Interviewer: What is the target here?

Designer: A proteinase inhibitor I42 chagasin domain-containing protein from bacteria. Chagasin-family proteins are known for blocking cysteine proteases. The binder is a nanobody, a single antibody domain that reaches its target mainly through three loops, CDR1, CDR2 and CDR3. Every structure and every change in binding we discuss is a model's prediction; none of it has been observed in an experiment.

Interviewer: Then here are the two chains, each numbered sequentially from its first residue rather than by an antibody scheme.

Target: MDNATHHFEQSHFGTLHEVGLYDEVSIELLEYATAGFRWEITYESPEAVEVIDSEYVPPESDAAGAAGLRRFRLRLVREGHVRLALQMICPFRKDDPPAASGTIELQVRP

Starting binder: QVQLQESGGGLVQAGGSLRLSCAASGNISSIDAIGWYRQAPGKEREFVAGILYGATLYADSVKGRFTISRDNAKNTVYLQMNSLKPEDTAVYYCAARSSFGAEEYWGQGTQVTVSS

Folding the sequences together gives this model.
Amino acid sequence: MDNATHHFEQSHFGTLHEVGLYDEVSIELLEYATAGFRWEITYESPEAVEVIDSEYVPPESDAAGAAGLRRFRLRLVREGHVRLALQMICPFRKDDPPAASGTIELQVRP
Amino acid sequence: QVQLQESGGGLVQAGGSLRLSCAASGNISSIDAIGWYRQAPGKEREFVAGILYGATLYADSVKGRFTISRDNAKNTVYLQMNSLKPEDTAVYYCAARSSFGAEEYWGQGTQVTVSS
């Protein structure tokens, strides 16, 4: 049986999902990179997550404040609960408040 | 692991220029924020300039004199430092930040000395 790919976006913040071991997760979020902010993802159990990549797709519009799209791709490599924490921050001024934040929770089953 | 190697430091007279390089290697696929920091003796480390996909940022003290740029083919970030002043004397560190796991990576530093 092939592994599944699960797609999440900002509307999924604060939700819990059941997923399979070795499934992929794609998280797509609006990002305001021209202001020096970008999404970071952290996880309480780093050993449960295999990073695939992170991609930024710029907006088609030149308008000030236009958002691009951030995509995180990762694979779930350990059973159990995985909490993904997401914050849109300026990486050079980490003590500044995030522009946005949220969580996605996963229960990884065989 | 990510490794960062700075180069290009040295001794220069006030008003002169230097170009620093920061070469990145290892598992760099998640590294999208690279910047320069500096620390003078007896002072706290301070942000100088940073490059992020879609943006460059500068400390007020270096705006108009320093330029950060990136050569993606070489995985290298540059800091062009013009109109150098004695107060720019410091160890300059390259730092990178991953969007995964909030991990930070630091080089060993390169000395810049600006004589009057």
């Amino acid at each position: 049986m092939d592994n599944a790919t699960h797609h999440f976006e900002q509307s999924h913040f604060g939700t819990l999902h059941e997923v399979g071991l070795y499934d992929e997760v794609s998280i797509e979020l609006l990002e305001y990179a021209t202001a020096g902010f970008r999404w970071e993802i952290t996880y309480e159990s780093p050993e449960a997550v295999e990073v695939i990549d992170s991609e930024y797709v710029p907006p088609e519009s030149d308008a000030a404040g236009a958002a691009g799209l951030r995509r995180f791709r990762l694979r779930l490599v350990r059973e159990g609960h995985v909490r993904l924490a997401l914050q849109m921050i300026c990486p050079f001024r980490k003590d500044d408040p995030p522009a946005a934040s949220g969580t996605i929770e996963l229960q990884v089953r065989p | 692991q990510v490794q960062l190697q700075e180069s290009g430091g040295g001794l220069v007279q006030a008003g002169g220029s230097l170009r620093l390089s920061c070469a990145a290697s290892g598992n760099i696929s998640s590294i999208d924020a690279i910047g320069w920091y500096r620390q003078a003796p007896g002072k706290e480390r301070e942000f100088v300039a940073g490059i992020l996909y879609g943006a460059t940022l500068y400390a007020d003290s270096v705006k108009g004199r320093f330029t950060i740029s990136r050569d993606n083919a070489k995985n290298t970030v540059y800091l062009q430092m013009n109109s150098l002043k004695p107060e720019d004397t410091a160890v300059y560190y390259c730092a990178a930040r991953s969007s995964f796991g909030a991990e930070e990576y630091w080089g060993q530093g390169t000395q810049v000395t600006v004589s009057s």

Interviewer: What does the site look like?

Designer: It mixes greasy and charged patches. The target's strand from R38 to T42 runs through the middle. On one side are A33, T34, A35 and G36, with Y56 and P58 nearby; on another are P91 and F92; and I41, V51 and F72 offer a hydrophobic surface. The charges come from the target's E31, R38, E40, R70 and K94. In the starting model, the binder's D32 pairs with the target's R38 and R70, its R97 with E40, and its E104 with K94. The binder's S99 and G101 also make backbone hydrogen bonds with the target's I41.

Interviewer: The first step makes two edits to the starting design, both in CDR3: S to D at position 98 and G to P at position 101. Which way does affinity go?

Designer: Neither direction; predicted affinity is about unchanged, so the start remains the incumbent. Residue 98 only grazes the target's R38 and E40, as serine or as aspartate. At 101, glycine's backbone bond with the target's I41 gives way to proline packing against the target's Y43. One contact may simply offset the other.

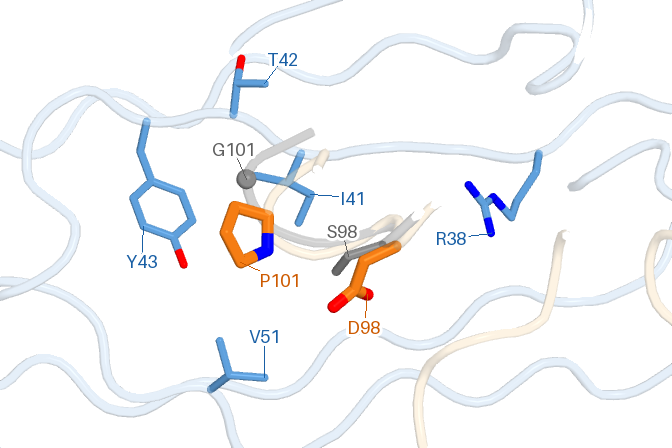
S98D and G101P in close-up, with the old side chains gray, the new ones orange and target residues including R38, I41 and Y43 blue. Only one of the repeated predictions is pictured each time, with dashes for its possible hydrogen bonds; some don't hold up in repeat predictions, and the text doesn't count them.

Interviewer: Next, A to Y at position 55, in CDR2. Keep, cut or indifferent?

Designer: Keep; binding is predicted to improve, and Y55 is carried forward in the new incumbent. Alanine makes only slight contact with the target's A33 and T34. Tyrosine packs firmly on both and adds the target's Y56. Nearby, the binder's Y53 gains a hydrogen bond to the target's E31, although D32 loses its salt bridge with R70 and R97 its backbone bond to R38. The likely reason is that a large aromatic ring covers surface that alanine leaves open.

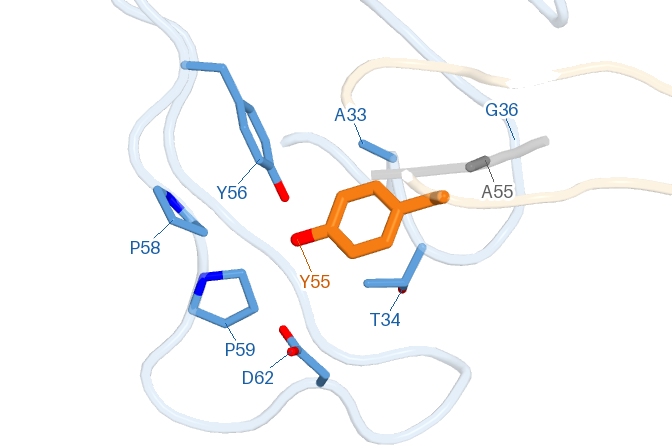
A55Y in close-up, with the target's A33, T34 and Y56 among the residues drawn.

Interviewer: The following step is S to F at position 29, in CDR1. Could it cost the binder some of its grip?

Designer: No, the predicted grip stays as before, and the incumbent stands. Neither serine nor phenylalanine has a steady contact with the target here, so the ring probably has nothing to work on.

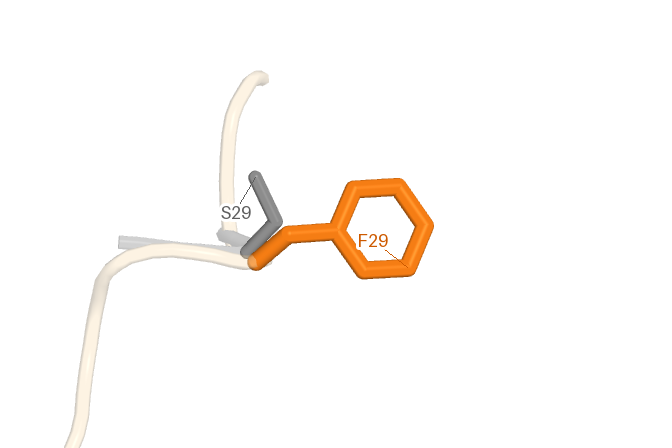
S29F in close-up, with no target residue near enough to be drawn.

Interviewer: Now F to L at position 100, in CDR3. Does the binder hold on more firmly with that edit?

Designer: No, about as firmly as before, by prediction, so F100 stays. Phenylalanine packs on the target's V51, D53, S54 and F72; leucine keeps only V51 and F72. Around it, D32 recovers its salt bridge with the target's R70, while Y53 stops packing on R38. Leucine is still hydrophobic, which probably suits the two greasy contacts that remain.

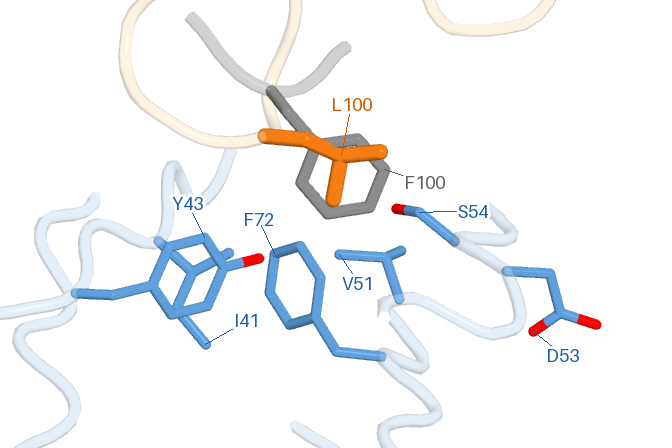
F100L in close-up, with the target's V51, D53, S54 and F72 among the residues drawn.

Interviewer: Here is a statement about L to M at position 52, in CDR2: it impairs recognition of the target. True?

Designer: Not true; recognition is predicted to hold steady, and the incumbent keeps L52. Both side chains pack on the same target residues: A33, G36, R38, P91 and F92. They are similar in size and both nonpolar, so the exchange is plausibly an even one.

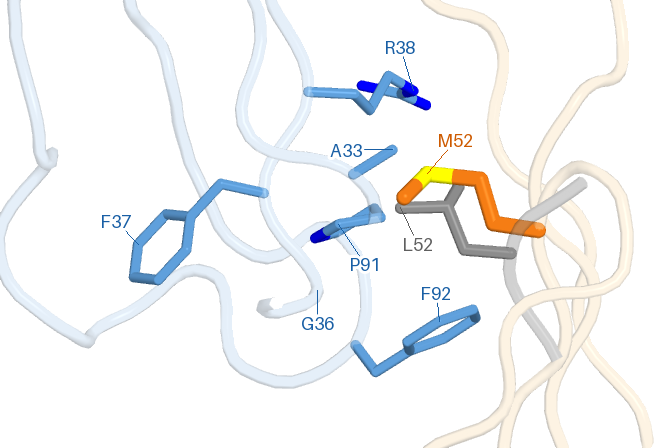
L52M in close-up, with the target's A33, G36, R38, P91 and F92 among the residues drawn.

Interviewer: A to P at position 33 of the binder, in CDR1. Helps, hurts or neutral?

Designer: Hurts; predicted binding is worse, and the edit is dropped. Proline still packs on the target's P91 and F92, just as alanine does. The losses are next door: the binder's D32 no longer forms its salt bridge with the target's R38, and L52 lets go of R38 and P91. Proline stiffens the backbone, which may be what disturbs these neighbors.

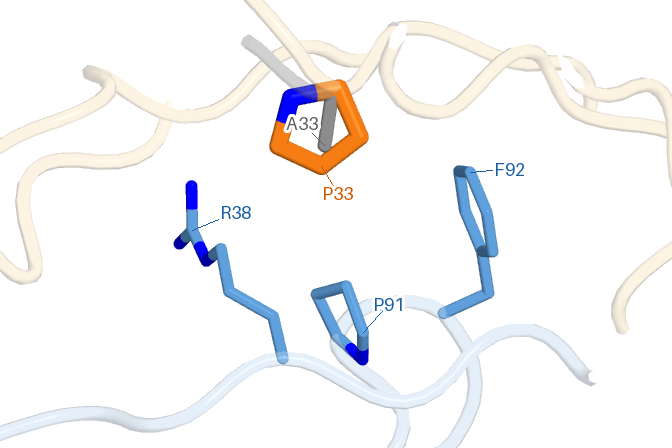
A33P in close-up, with the target's R38, P91 and F92 drawn.

Interviewer: Y to G at position 53, in CDR2. Which direction for affinity?

Designer: Downward; affinity is predicted to drop, so Y53 stays. The tyrosine hydrogen-bonds to the target's E31 and R70 and packs on its A33, R38 and Y56. Glycine keeps none of that. D32 regains its salt bridge with R70, but this evidently doesn't compensate. The plain inference is that without a side chain, position 53 can't offer either the ring or the polar group.

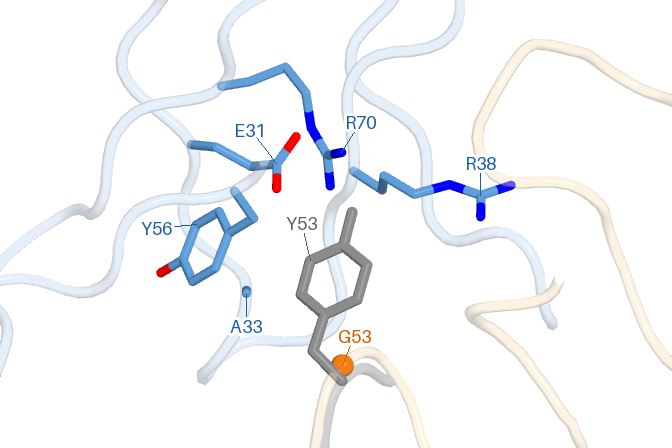
Y53G in close-up, with the target's E31, A33, R38, Y56 and R70 drawn.

Interviewer: The next step pairs Y to G at position 55 with L to F at position 57, both in CDR2. Keep, cut or indifferent?

Designer: Indifferent; predicted binding is flat, and the incumbent keeps Y55 and L57. Glycine gives up the packing on the target's A33, T34 and Y56. Meanwhile F57 packs on G36 and F92, where leucine makes only light contact. A gain at 57 may be covering a loss at 55, but the pair can't prove it.

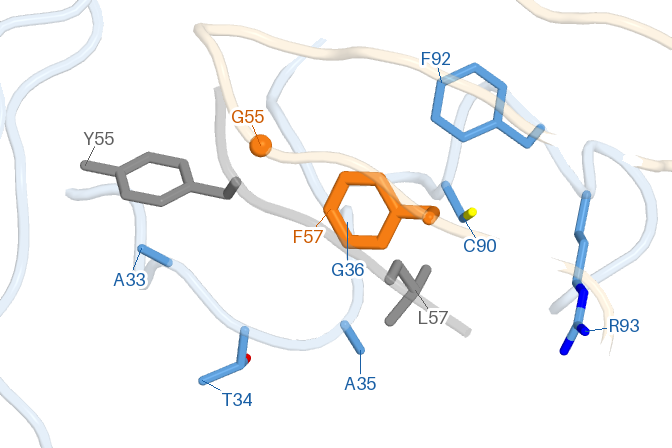
Y55G and L57F in close-up, with the target's A33, T34, G36 and F92 among the residues drawn.

Interviewer: Another CDR2 pair: G to W at position 50 and Y to R at position 53. Could it cost the binder some of its grip?

Designer: Yes, the grip is predicted to loosen, and by a large margin; both edits are dropped. G50 only brushes the target's F92, while Y53 has the hydrogen bonds and packing already described. The model can't place the edited binder reliably, so there are no new contacts to interpret. Losing Y53 probably contributes, since glycine there is also unfavorable, but the share due to tryptophan is unknown.

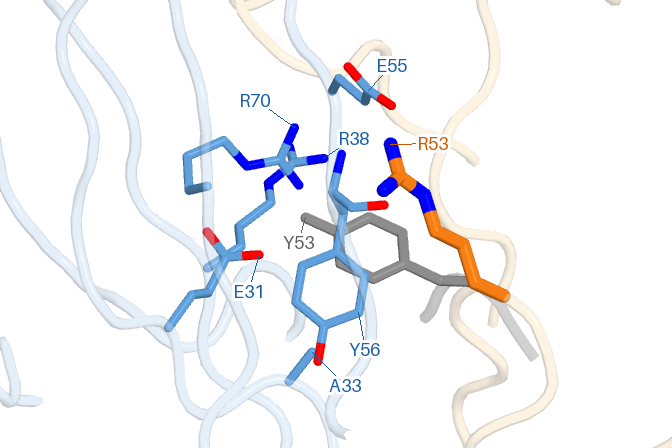
Y53R laid onto the earlier design's pose, with the target's E31, A33, R38, Y56 and R70 among the residues drawn.

Interviewer: Y to F at position 55, together with G to R at position 101 in CDR3. Does the binder hold on more firmly?

Designer: No, less firmly, according to the prediction, so neither edit is kept. F55 still packs on the target's A33, T34 and Y56. R101 merely skims I41, where glycine lies lightly against R38, E40 and K94. The binder's S98 also loses its backbone hydrogen bond to R38, yet D32 regains its salt bridge with R70. These contacts don't settle which edit is to blame.

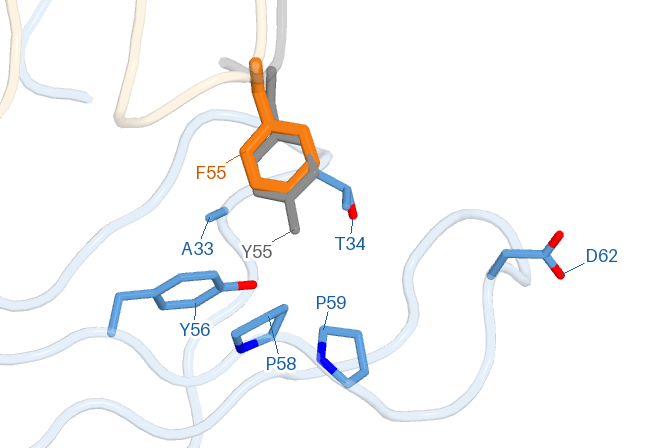
Y55F in close-up, with the target's A33, T34 and Y56 among the residues drawn.

Interviewer: Back to position 33 of the binder, this time A to V. Statement: it impairs recognition. True?

Designer: Not true; recognition is predicted to stay steady, and the incumbent keeps its alanine. Valine packs on the target's P91 and F92 as alanine does, and the only listed loss is L52's contact with P91. Unlike with proline, D32 keeps its salt bridge with R38, which may explain why this edit is tolerated.

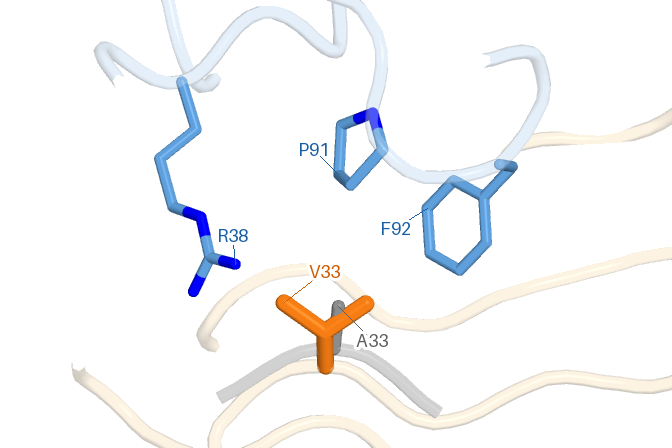
A33V in close-up, with the target's R38, P91 and F92 drawn.

Interviewer: Now L to F at position 57 along with F to V at position 100. Helps, hurts or neutral?

Designer: Helps; binding is predicted to improve, and F57 and V100 join Y55 in the new incumbent. F57 packs on the target's T34, A35, G36 and F92, which leucine touches lightly or not at all. V100 gives up D53 and S54 but packs on I41, Y43, V51 and F72, all through a smaller hydrophobic side chain. D32 also regains its salt bridge with R70. A better fit to greasy surface at both positions is a fair inference, but the two edits share the credit.

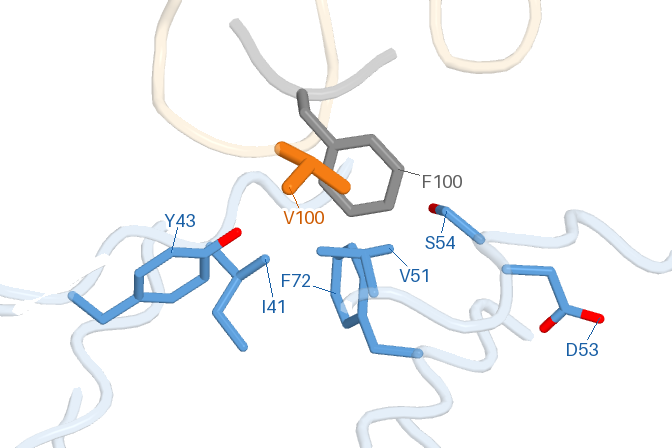
F100V in close-up, with the target's I41, Y43, V51 and F72 among the residues drawn.

Interviewer: On that incumbent, G to R at position 54 in CDR2 and E to K at position 103 in CDR3. Which direction?

Designer: Neither direction; predicted affinity is about unchanged, and both edits are left out. Neither position has a steady contact with the target before or after. The new charges probably sit too far out to matter.

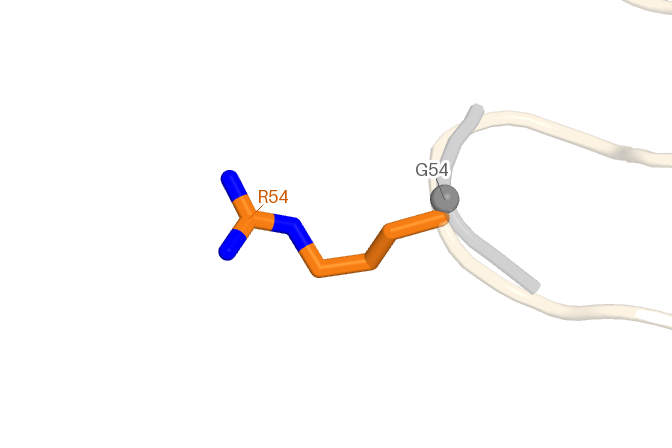
G54R in close-up, with no target residue near enough to be drawn.

Interviewer: G to R at position 54 again, now with S to D at position 98. Keep, cut or indifferent?

Designer: Indifferent; binding is predicted to be flat, and the incumbent is unchanged. This time R54 packs on the target's P58 and forms a salt bridge with D62. D98, however, lacks the backbone hydrogen bond that S98 makes to the target's R38. Gain and loss may roughly cancel.

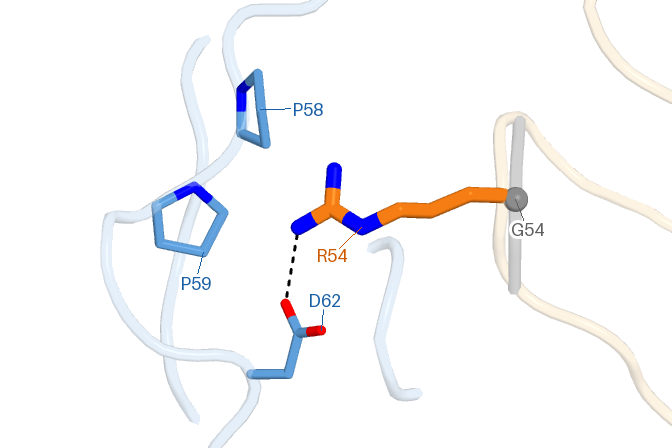
G54R, from the step that also carries S98D, with the target's P58, P59 and D62 drawn.

Interviewer: S to F at position 29 comes back on the newer incumbent. Could it cost grip?

Designer: No, the predicted grip stays as before, and S29 remains. Here the phenylalanine does pack on the target's V51 and D53, where serine has no steady contact. The contacts alone don't show why that brings no predicted benefit.

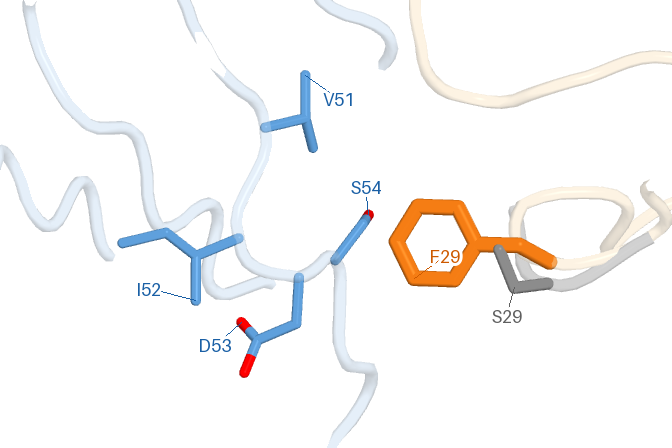
S29F on the newer incumbent, with the target's V51, I52, D53 and S54 drawn.

Interviewer: And G to R at position 54 by itself. Does the binder hold on more firmly?

Designer: No, about as firmly as before, by prediction, so G54 stays. R54 forms a salt bridge with the target's D62, and the binder's Y55 hydrogen-bonds to D62 as well. An exposed charge pair often gains little, because both partners give up water to meet; that may apply here.

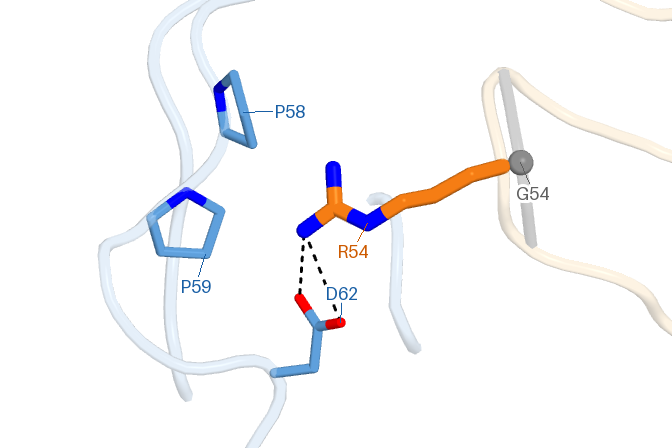
G54R as a single edit, with the target's P58, P59 and D62 drawn.

Interviewer: So which design ends up on top?

Designer: The incumbent with Y55, F57 and V100. It is predicted to bind far better than the start, though whether it truly binds is unknown.

Best design: QVQLQESGGGLVQAGGSLRLSCAASGNISSIDAIGWYRQAPGKEREFVAGILYGYTFYADSVKGRFTISRDNAKNTVYLQMNSLKPEDTAVYYCAARSSVGAEEYWGQGTQVTVSS

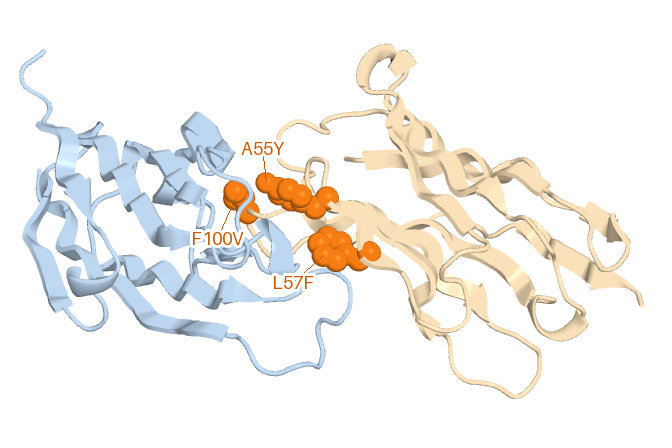
The whole final complex, with the target pale blue, the binder pale orange and the side chains that differ from the start as orange spheres.

Interviewer: What does this target want from a binder?

Designer: The predictions favor an aromatic CDR2. Tyrosine at 53 is the clearest need, because it both packs and hydrogen-bonds; glycine there is unfavorable, and arginine fails badly alongside W50. Tyrosine at 55 beats alanine on its own evidence. Phenylalanine at 57 looks promising against the target's G36 and F92, but it is never tested alone.

Position 52 wants a nonpolar side chain, leucine or methionine. Position 100 also wants one, to meet the target's V51 and F72: phenylalanine and leucine come out level, and valine does well in company with F57.

Interviewer: And the charges?

Designer: In the final model, the binder's D32 faces the target's R38 and R70, R97 faces E40, and E104 faces K94. Keeping those opposite charges is sensible, though no step edits them directly. The backbone bonds from S99 and G101 to the target's I41 also look worth preserving, but proline at 101, paired with D98, comes out neutral.

Interviewer: What should a designer avoid?

Designer: Proline at the binder's position 33, where alanine and valine both serve, and loss of the tyrosine at 53. Be wary of tryptophan at 50 and arginine at 101, although each is seen only in a pair. Don't expect much from positions 29 and 54 either: new contacts appear there without any predicted gain.